# Fitting a minibinder to Brachyspira hemerythrin

A tyrosine sits on a loop of Brachyspira hemerythrin, offering a binder both an aromatic ring to pack against and a hydroxyl for hydrogen bonds. Here a 64-residue helical minibinder meets that loop and the neighbouring helices.

Target: MEEMVEITVRKGWIKWEERFKTGYKRIDNQHKELVNIINDLYETGVKGDIGDEEVQKAFKEIVKRTIDYATYHFAYEEKIMSAINYSAAKDHISKHRSFSLKIVDEVNSYERGDDLVIKDFITFLKDWLLNHIVLEDKKFIAEVKTTLAKMYEEEMN

Starting binder: SEEKLKKLIEILKVIRPGLAEAVAKESPEEAEEELLEEIKDILGIDVDEAARKMYRRIVRELRQ

The two are predicted to dock like this:
């Protein structure tokens, strides 16, 4: 088996901070990748010339990456929640669903040509992700560790 | 118990996709050591000598 490589958050709008670490390296790497993707959205959609067709095309592809990676990340967490019978799984999964629906709604509005304030959308993604990490994911990972520790103790005795 | 050990193994398989295949490719001793290091690395926990017996049993179960 090979050692997991730590993902680096590239220089960008969002700075990775130690308070975002859950201590679960695989989850922390997924969170860092989401931060990198949101930083790419900001670079393209806020700092870029969104009136330019090449910039619009790049922005849309990064939005797709955001959706795809968030879906992957939520699915990974939810499989673990099911496996350990996480005490707050229903509430946590509900927050994943609400976020995903909000993104789909905003993307559909943009695709129809409705006004989308791109900076407000990207700011929403950042605020939601960072708050979700601190408020929900750290609690979830603490229960994962406690559950494994208890199962280990029961097998030892 | 055997039932509780199997539940723990299923959780580890979710945490680390491809675990059973990785364990099958190595000697029991190599697999034990790498499993200990991977779980320590992923979860950020220290593993003591008592835990080695548990991971030895896990490797045995995965190879069956």

Every structure and effect below is computed, not measured, and reflects how a prediction model rates the interface. Each trial makes substitutions in the current lead, the best binder so far. Substituted residues are always the binder's, and their contact partners are the target's.

## Trial 1

Problem: Leu8 grazes target Leu148 and Met151, while Ile15 and Ile42 rest on Tyr24. What do Leu8→Phe, Ile15→Met and Ile42→Arg mean for engagement?

Solution: Probably no change, so the starting design stays. Phe8 packs more closely and Met15 reaches Ile80, Val144 and Leu148. Arg42 lands near the positive Arg26, which may cancel those gains.

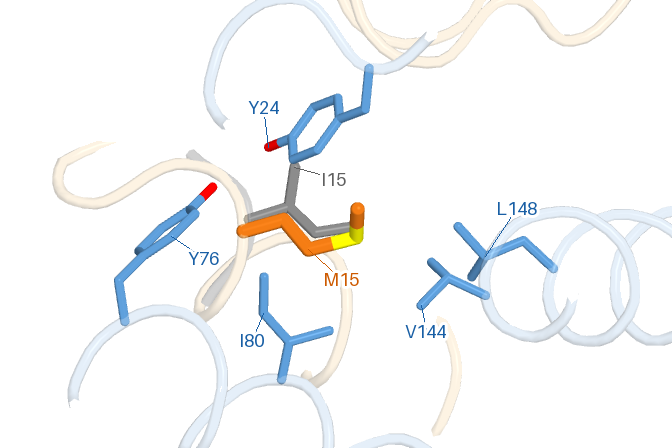
Ile15→Met, old side chain gray and new orange, with target Tyr24, Ile80, Val144 and Leu148 in blue. Only one of the repeated predictions is pictured each time, with dashes for its possible hydrogen bonds; only those that persist from model to model count as bonds in the text.

## Trial 2

Problem: Val14 touches target Lys79, Ile80 and Ala83, Arg16 lies near Arg26, and Glu34 has no steady partner. How do Val14→Ala, Arg16→Met and Glu34→Met alter recognition?

Solution: Predicted recognition improves, and all three carry forward. Ala14 keeps Lys79 and Ile80, while neutral Met16 brushes Arg26. Relief of charge repulsion is a plausible reason, though no substitution is tested alone.

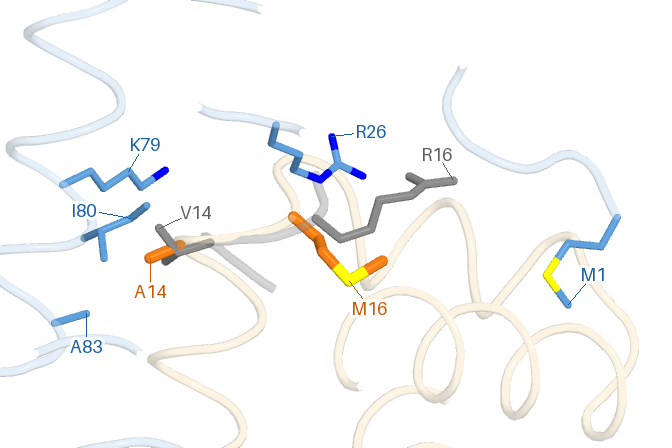
Val14→Ala and Arg16→Met with target Arg26, Lys79, Ile80 and Ala83.

## Trial 3

Problem: Ile11 nestles among target Ala83, Ile84, Leu148 and Met151. Met34 lacks steady contacts, and Glu38 bonds with Tyr24 and Arg26. Are Ile11→Met, Met34→Val and Glu38→Asp likely to harm binding?

Solution: Yes, likely very harmful. The model cannot place this binder reliably, so no contacts explain the loss.

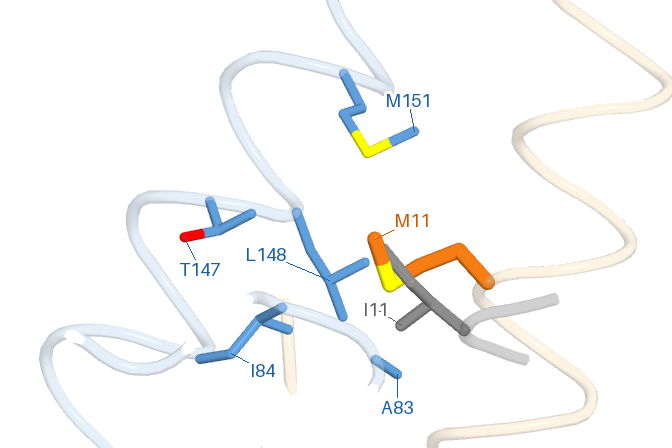
Ile11→Met with target Ala83, Ile84, Leu148 and Met151.

## Trial 4

Problem: Asp41 hydrogen-bonds to target Lys25's backbone, Leu43 covers Lys145, Leu148 and Ala149, and Met54 meets Tyr152 and Glu155. How does engagement respond to Asp41→Asn, Leu43→Ala and Met54→Ile?

Solution: It probably weakens. Ile54 keeps its partners, but Asn41 loses the hydrogen bond and little Ala43 scarcely reaches Lys145. Either loss could be responsible.

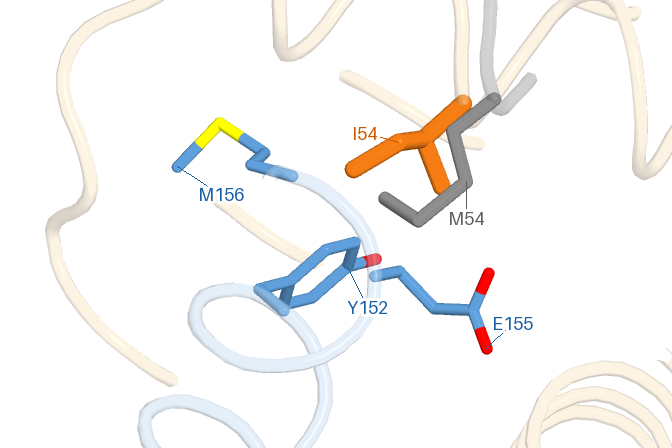
Met54→Ile with target Tyr152, Glu155 and Met156.

## Trial 5

Problem: Lys4 forms a salt bridge with target Glu154, Ile15 contacts Tyr24, Tyr76, Ile80 and Leu148, and Lys53 has no steady partner. What happens to recognition with Lys4→Leu, Ile15→Leu and Lys53→Arg?

Solution: Modelled recognition improves, making this the current lead. Leu4 lies across Met151, Glu154 and Glu155, and the Leu15 backbone hydrogen-bonds to Tyr24 as well as Tyr76. Broader packing and the extra bond may outweigh the lost salt bridge.

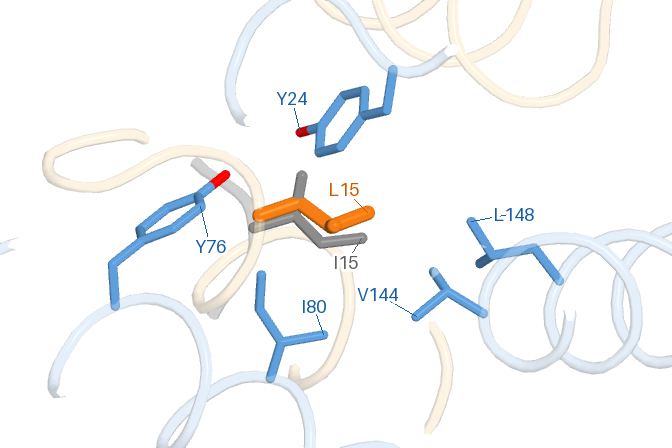
Ile15→Leu with target Tyr24, Tyr76 and Ile80.

## Trial 6

Problem: Leu8 skims target Leu148 and Met151, Met16 leans on Arg26, and Asp41 holds Lys25. Would Leu8→Met, Met16→Asp and Asp41→Tyr hurt binding?

Solution: Yes, they likely would. Asp16 gains a salt bridge to Arg26, but Tyr41 loses the Lys25 hydrogen bond, and binder Glu38 loses packing against Tyr24 and Arg26. The new charge pair apparently cannot compensate.

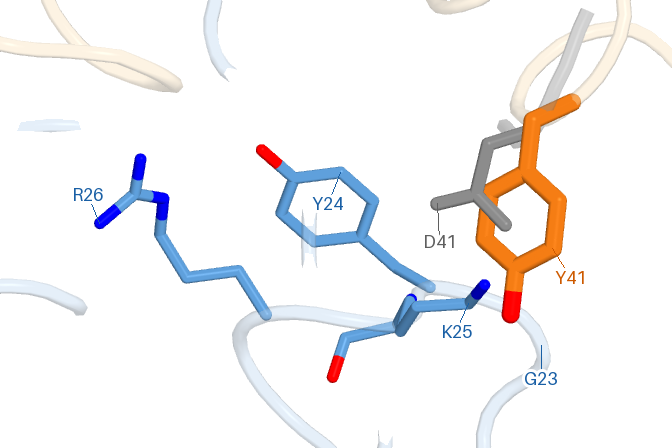
Asp41→Tyr with target Gly23, Tyr24, Lys25 and Arg26.

## Trial 7

Problem: Leu4 and Ile11 both pack against target Met151, which Lys7 only brushes. What should Leu4→Arg, Lys7→Met and Ile11→Leu do to engagement?

Solution: Probably nothing, and the current lead stands. Arg4 keeps only Glu154, while Leu11 retains Ile84, Leu148 and Met151, suggesting that this patch accepts another branched hydrophobic residue.

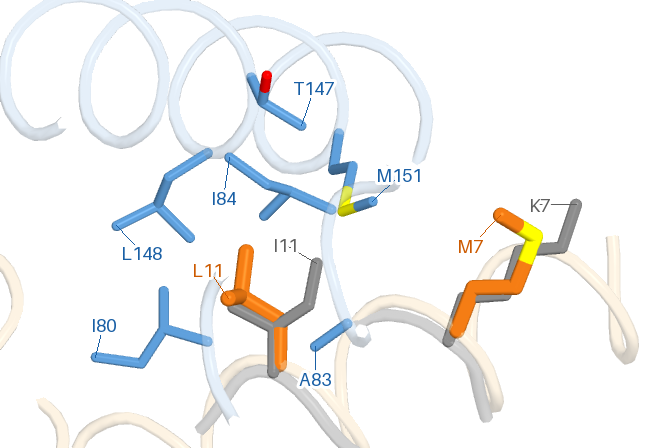
Ile11→Leu and Lys7→Met with target Ile84, Leu148 and Met151.

## Trial 8

Problem: Lys7 grazes target Met151, Ala31 lacks steady contacts, and Ile45 rests on Tyr152. How do Lys7→Arg, Ala31→Val and Ile45→Met affect recognition?

Solution: Recognition is predicted to improve, and all three are kept. Arg7 settles onto Met151, Met45 keeps Tyr152, and binder Tyr55 joins it there. Fuller coverage of this target helix may explain the gain.

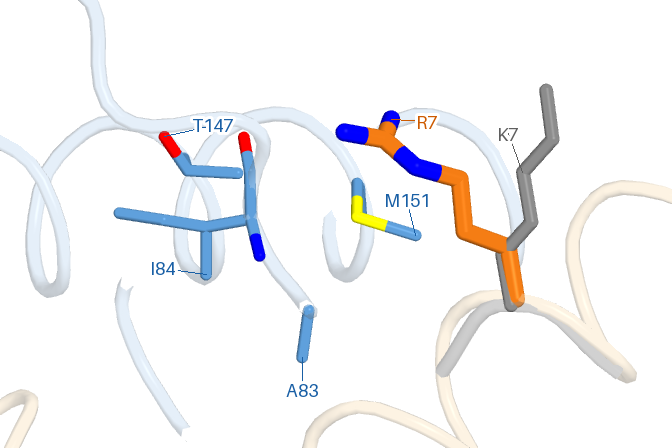
Lys7→Arg with target Ile84, Thr147 and Met151.

## Trial 9

Problem: Leu5 touches target Glu155, Ala14 meets Lys79 and Ile80, and Ile42 spans Tyr24, Lys145 and Leu148. Are Leu5→Glu, Ala14→Ile and Ile42→Ala harmful to binding?

Solution: Yes, likely harmful. Glu5 puts a negative charge beside Glu155, and Ala42 gives up Lys145 and Leu148. Repulsion and lost packing may both contribute.

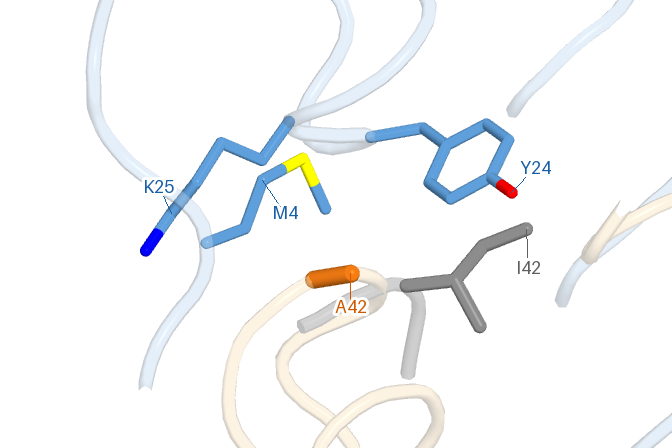
Ile42→Ala, the old binder overlaid on the new pose, with target Met4, Tyr24 and Lys25.

## Trial 10

Problem: Leu4 covers target Met151, Glu154 and Glu155, Leu15 bonds to Tyr24 and Tyr76, and Met34 brushes Glu2. What follows for engagement from Leu4→Ile, Leu15→Ile and Met34→Glu?

Solution: Probably weaker engagement. Ile4 loses Glu155, Ile15 loses Tyr24, and Glu34 touches Met1. Isoleucine branches closer to the backbone than leucine, which may spoil the fit.

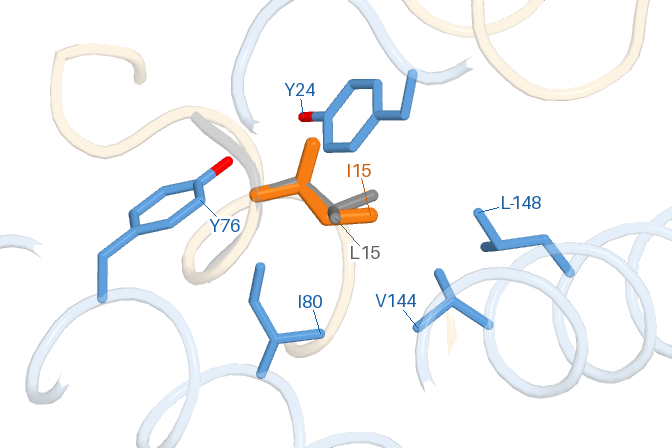
Leu15→Ile with target Tyr24, Tyr76 and Ile80.

## Trial 11

Problem: Arg7 lies against target Met151, and Ile39 against Tyr152. How do Arg7→Tyr and Ile39→Met change recognition?

Solution: Predicted recognition is about the same, so neither is kept. Tyr7 still covers Met151 and Met39 shifts to Leu148, seemingly an even trade.

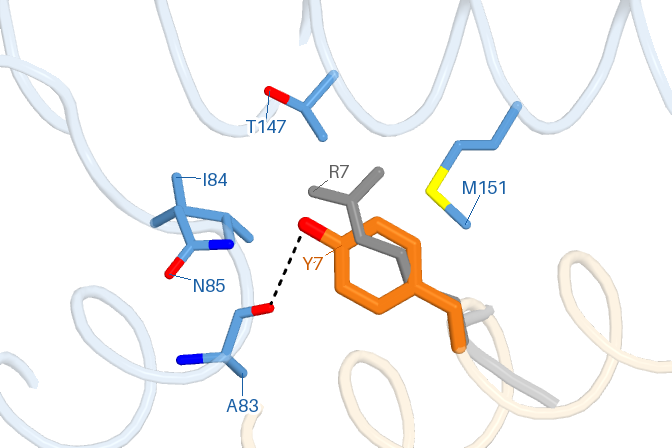
Arg7→Tyr with target Ile84, Thr147 and Met151.

## Trial 12

Problem: Leu4 spans target Met151, Glu154 and Glu155, Leu8 skims Leu148 and Met151, and Met16 grazes Arg26. Might Leu4→His, Leu8→Phe and Met16→Gln impair binding?

Solution: Yes, that is likely. Phe8 packs widely and Gln16 hydrogen-bonds to Arg26, but His4 keeps only Glu155 and binder Glu38 loses its packing on Arg26. Those losses may matter more than the additions.

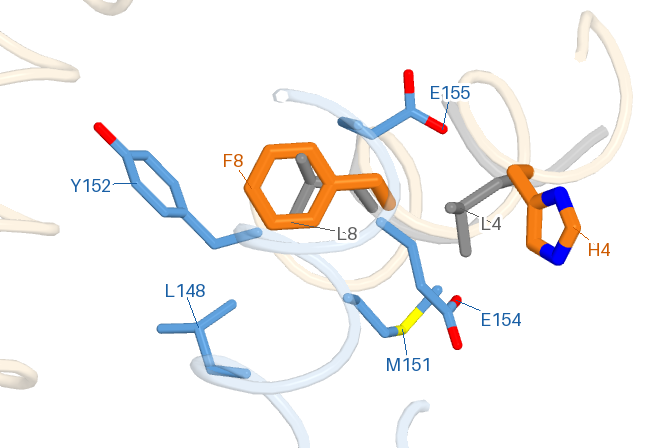
Leu4→His and Leu8→Phe with target Leu148, Met151, Tyr152 and Glu155.

## Trial 13

Problem: Ile11 occupies the patch around target Ile84, Glu38 pairs with Arg26, and Asp41 holds Lys25. How will engagement fare with Ile11→Asp, Glu38→Leu and Asp41→Tyr?

Solution: It is probably far weaker, and the binder sits differently. Asp11 has no steady contact, and the bonds to Arg26 and Lys25 disappear. A carboxylate is costly to bury against hydrophobic residues, which may help drive the shift.

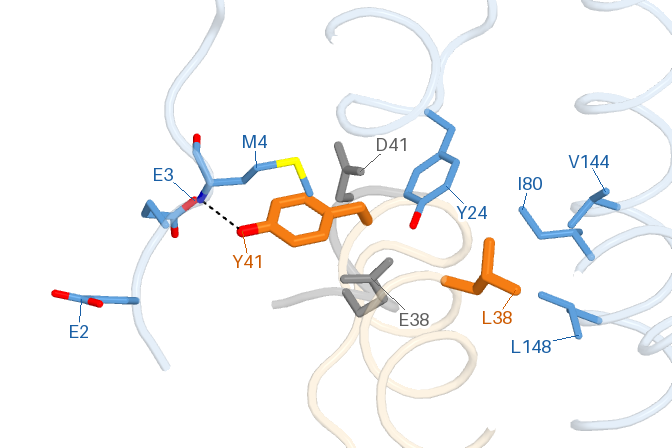
Asp41→Tyr and Glu38→Leu with target Met4, Tyr24, Ile80 and Leu148.

## Trial 14

Problem: Arg7 rests on target Met151, Leu15 engages Tyr24, Tyr76 and Ile80, and Met34 skims Glu2. How do Arg7→Lys, Leu15→Ile and Met34→Glu alter recognition?

Solution: Computed recognition worsens. Lys7 hardly reaches Met151, and Ile15 again loses Tyr24. That points toward leucine at 15, although Met34→Glu accompanies the substitution both times.

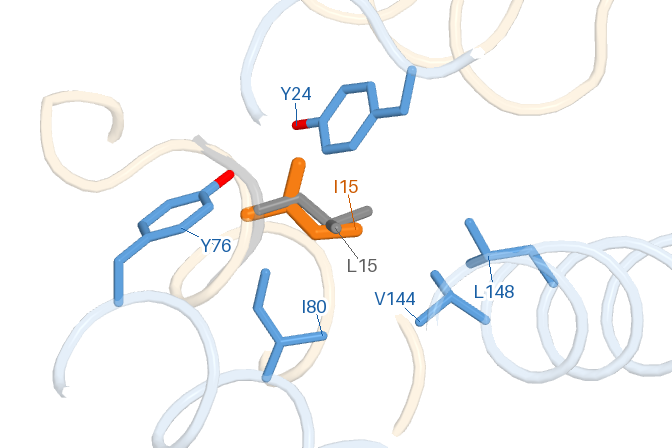
Leu15→Ile beside target Tyr24, Tyr76 and Ile80.

## Trial 15

Problem: Leu43 contacts target Lys145, Leu148 and Ala149, while Met54 contacts Tyr152, Glu155 and Met156. Are Leu43→Trp and Met54→Ile likely to damage binding?

Solution: Yes, damage is expected. Trp43 trades Lys145 for Tyr152, and Ile54 keeps the same partners. These contacts offer no clear explanation.

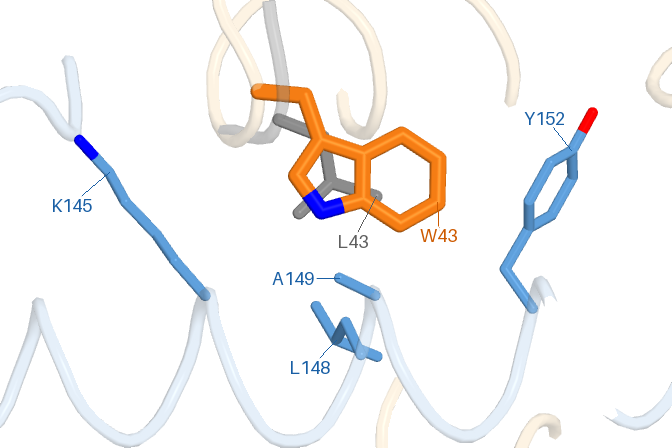
Leu43→Trp with target Lys145, Leu148, Ala149 and Tyr152.

## Trial 16

Problem: Leu5 meets target Glu155, Ala14 touches Lys79 and Ile80, and Asp41 contacts Met4 and Lys25. What do Leu5→Gly, Ala14→Val and Asp41→Met imply for engagement?

Solution: Probably much weaker engagement. Val14 adds Ala83, but Gly5 nearly loses Glu155, and Met41 drops the hydrogen bond to Lys25. Flexible glycine may also loosen the binder's first helix.

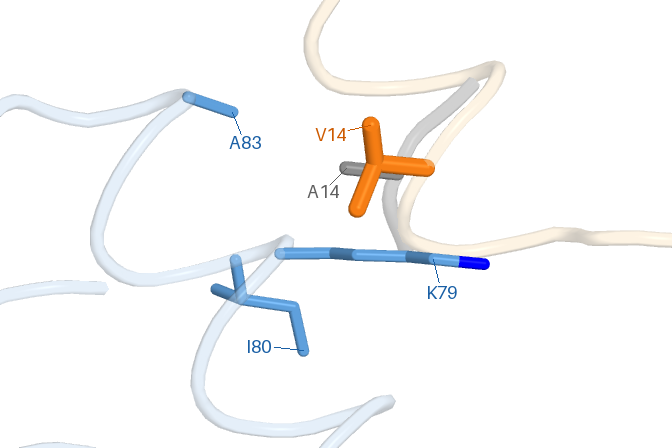
Ala14→Val with target Lys79, Ile80 and Ala83.

## Trial 17

Problem: Leu36 has no steady partner, and Met45 leans on target Tyr152. How does recognition respond to Leu36→Thr and Met45→Arg?

Solution: Predicted recognition improves, and both are kept. From its loop, Arg45 retains Tyr152 and adds a salt bridge to Glu153. That pairing is the likeliest reason, though Thr36, still without steady contacts, could act indirectly.

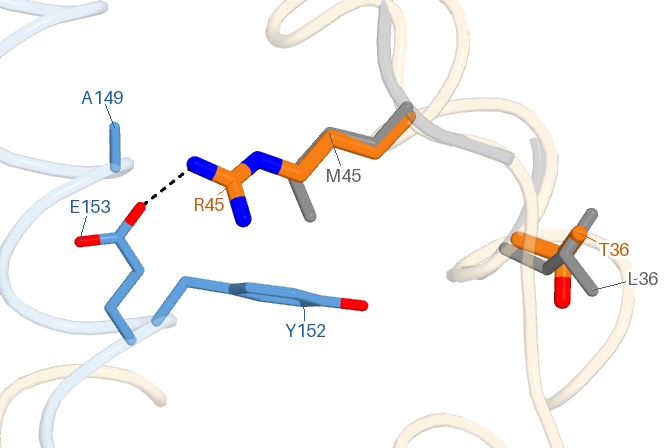
Met45→Arg and Leu36→Thr with target Ala149, Tyr152 and Glu153.

## What this target wants

The best design combines trials 2, 5, 8 and 17. Its modelled interface is confident and rates far above the start.

Final binder: SEELLKRLIEILKALMPGLAEAVAKESPEEVEEMLTEEIKDILGRDVDEAARRMYRRIVRELRQ

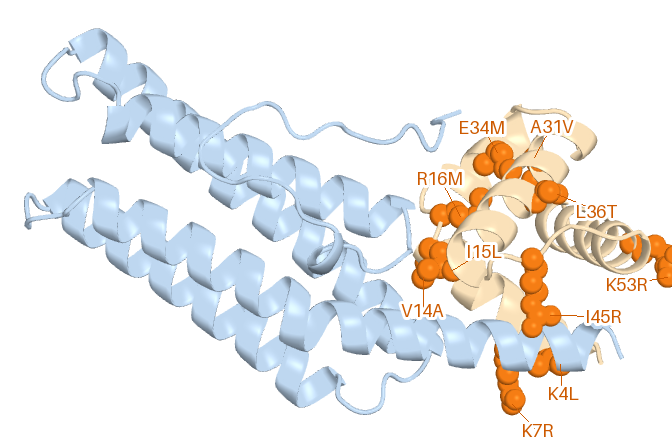
The final complex, target pale blue and binder pale orange, with substituted side chains as orange spheres.

Because substitutions come in groups, individual preferences are inferences. Along the binder's first helix, the predictions favor leucine at 4 and arginine or tyrosine at 7 against target Met151. They also favor isoleucine or leucine at 11 beside target Ile84, a small alanine at 14, and leucine at 15, whose backbone bonds to target Tyr24 and Tyr76.

At the target's loop, they favor keeping binder Glu38 for Tyr24 and Arg26, and binder Asp41 for the Lys25 backbone. Binder Ile42, Leu43 and Met54 supply hydrophobic packing along the target helix bearing Leu148 and Tyr152, where binder Arg45 adds a complementary charge.

The predictions discourage like charges facing target Arg26 or Glu155, shrinking binder positions 42 or 43, replacing binder Leu5 or Asp41, and changing binder Ile11 and Glu38 together. Extra bulk at binder position 8 brings more contacts but no evident predicted benefit.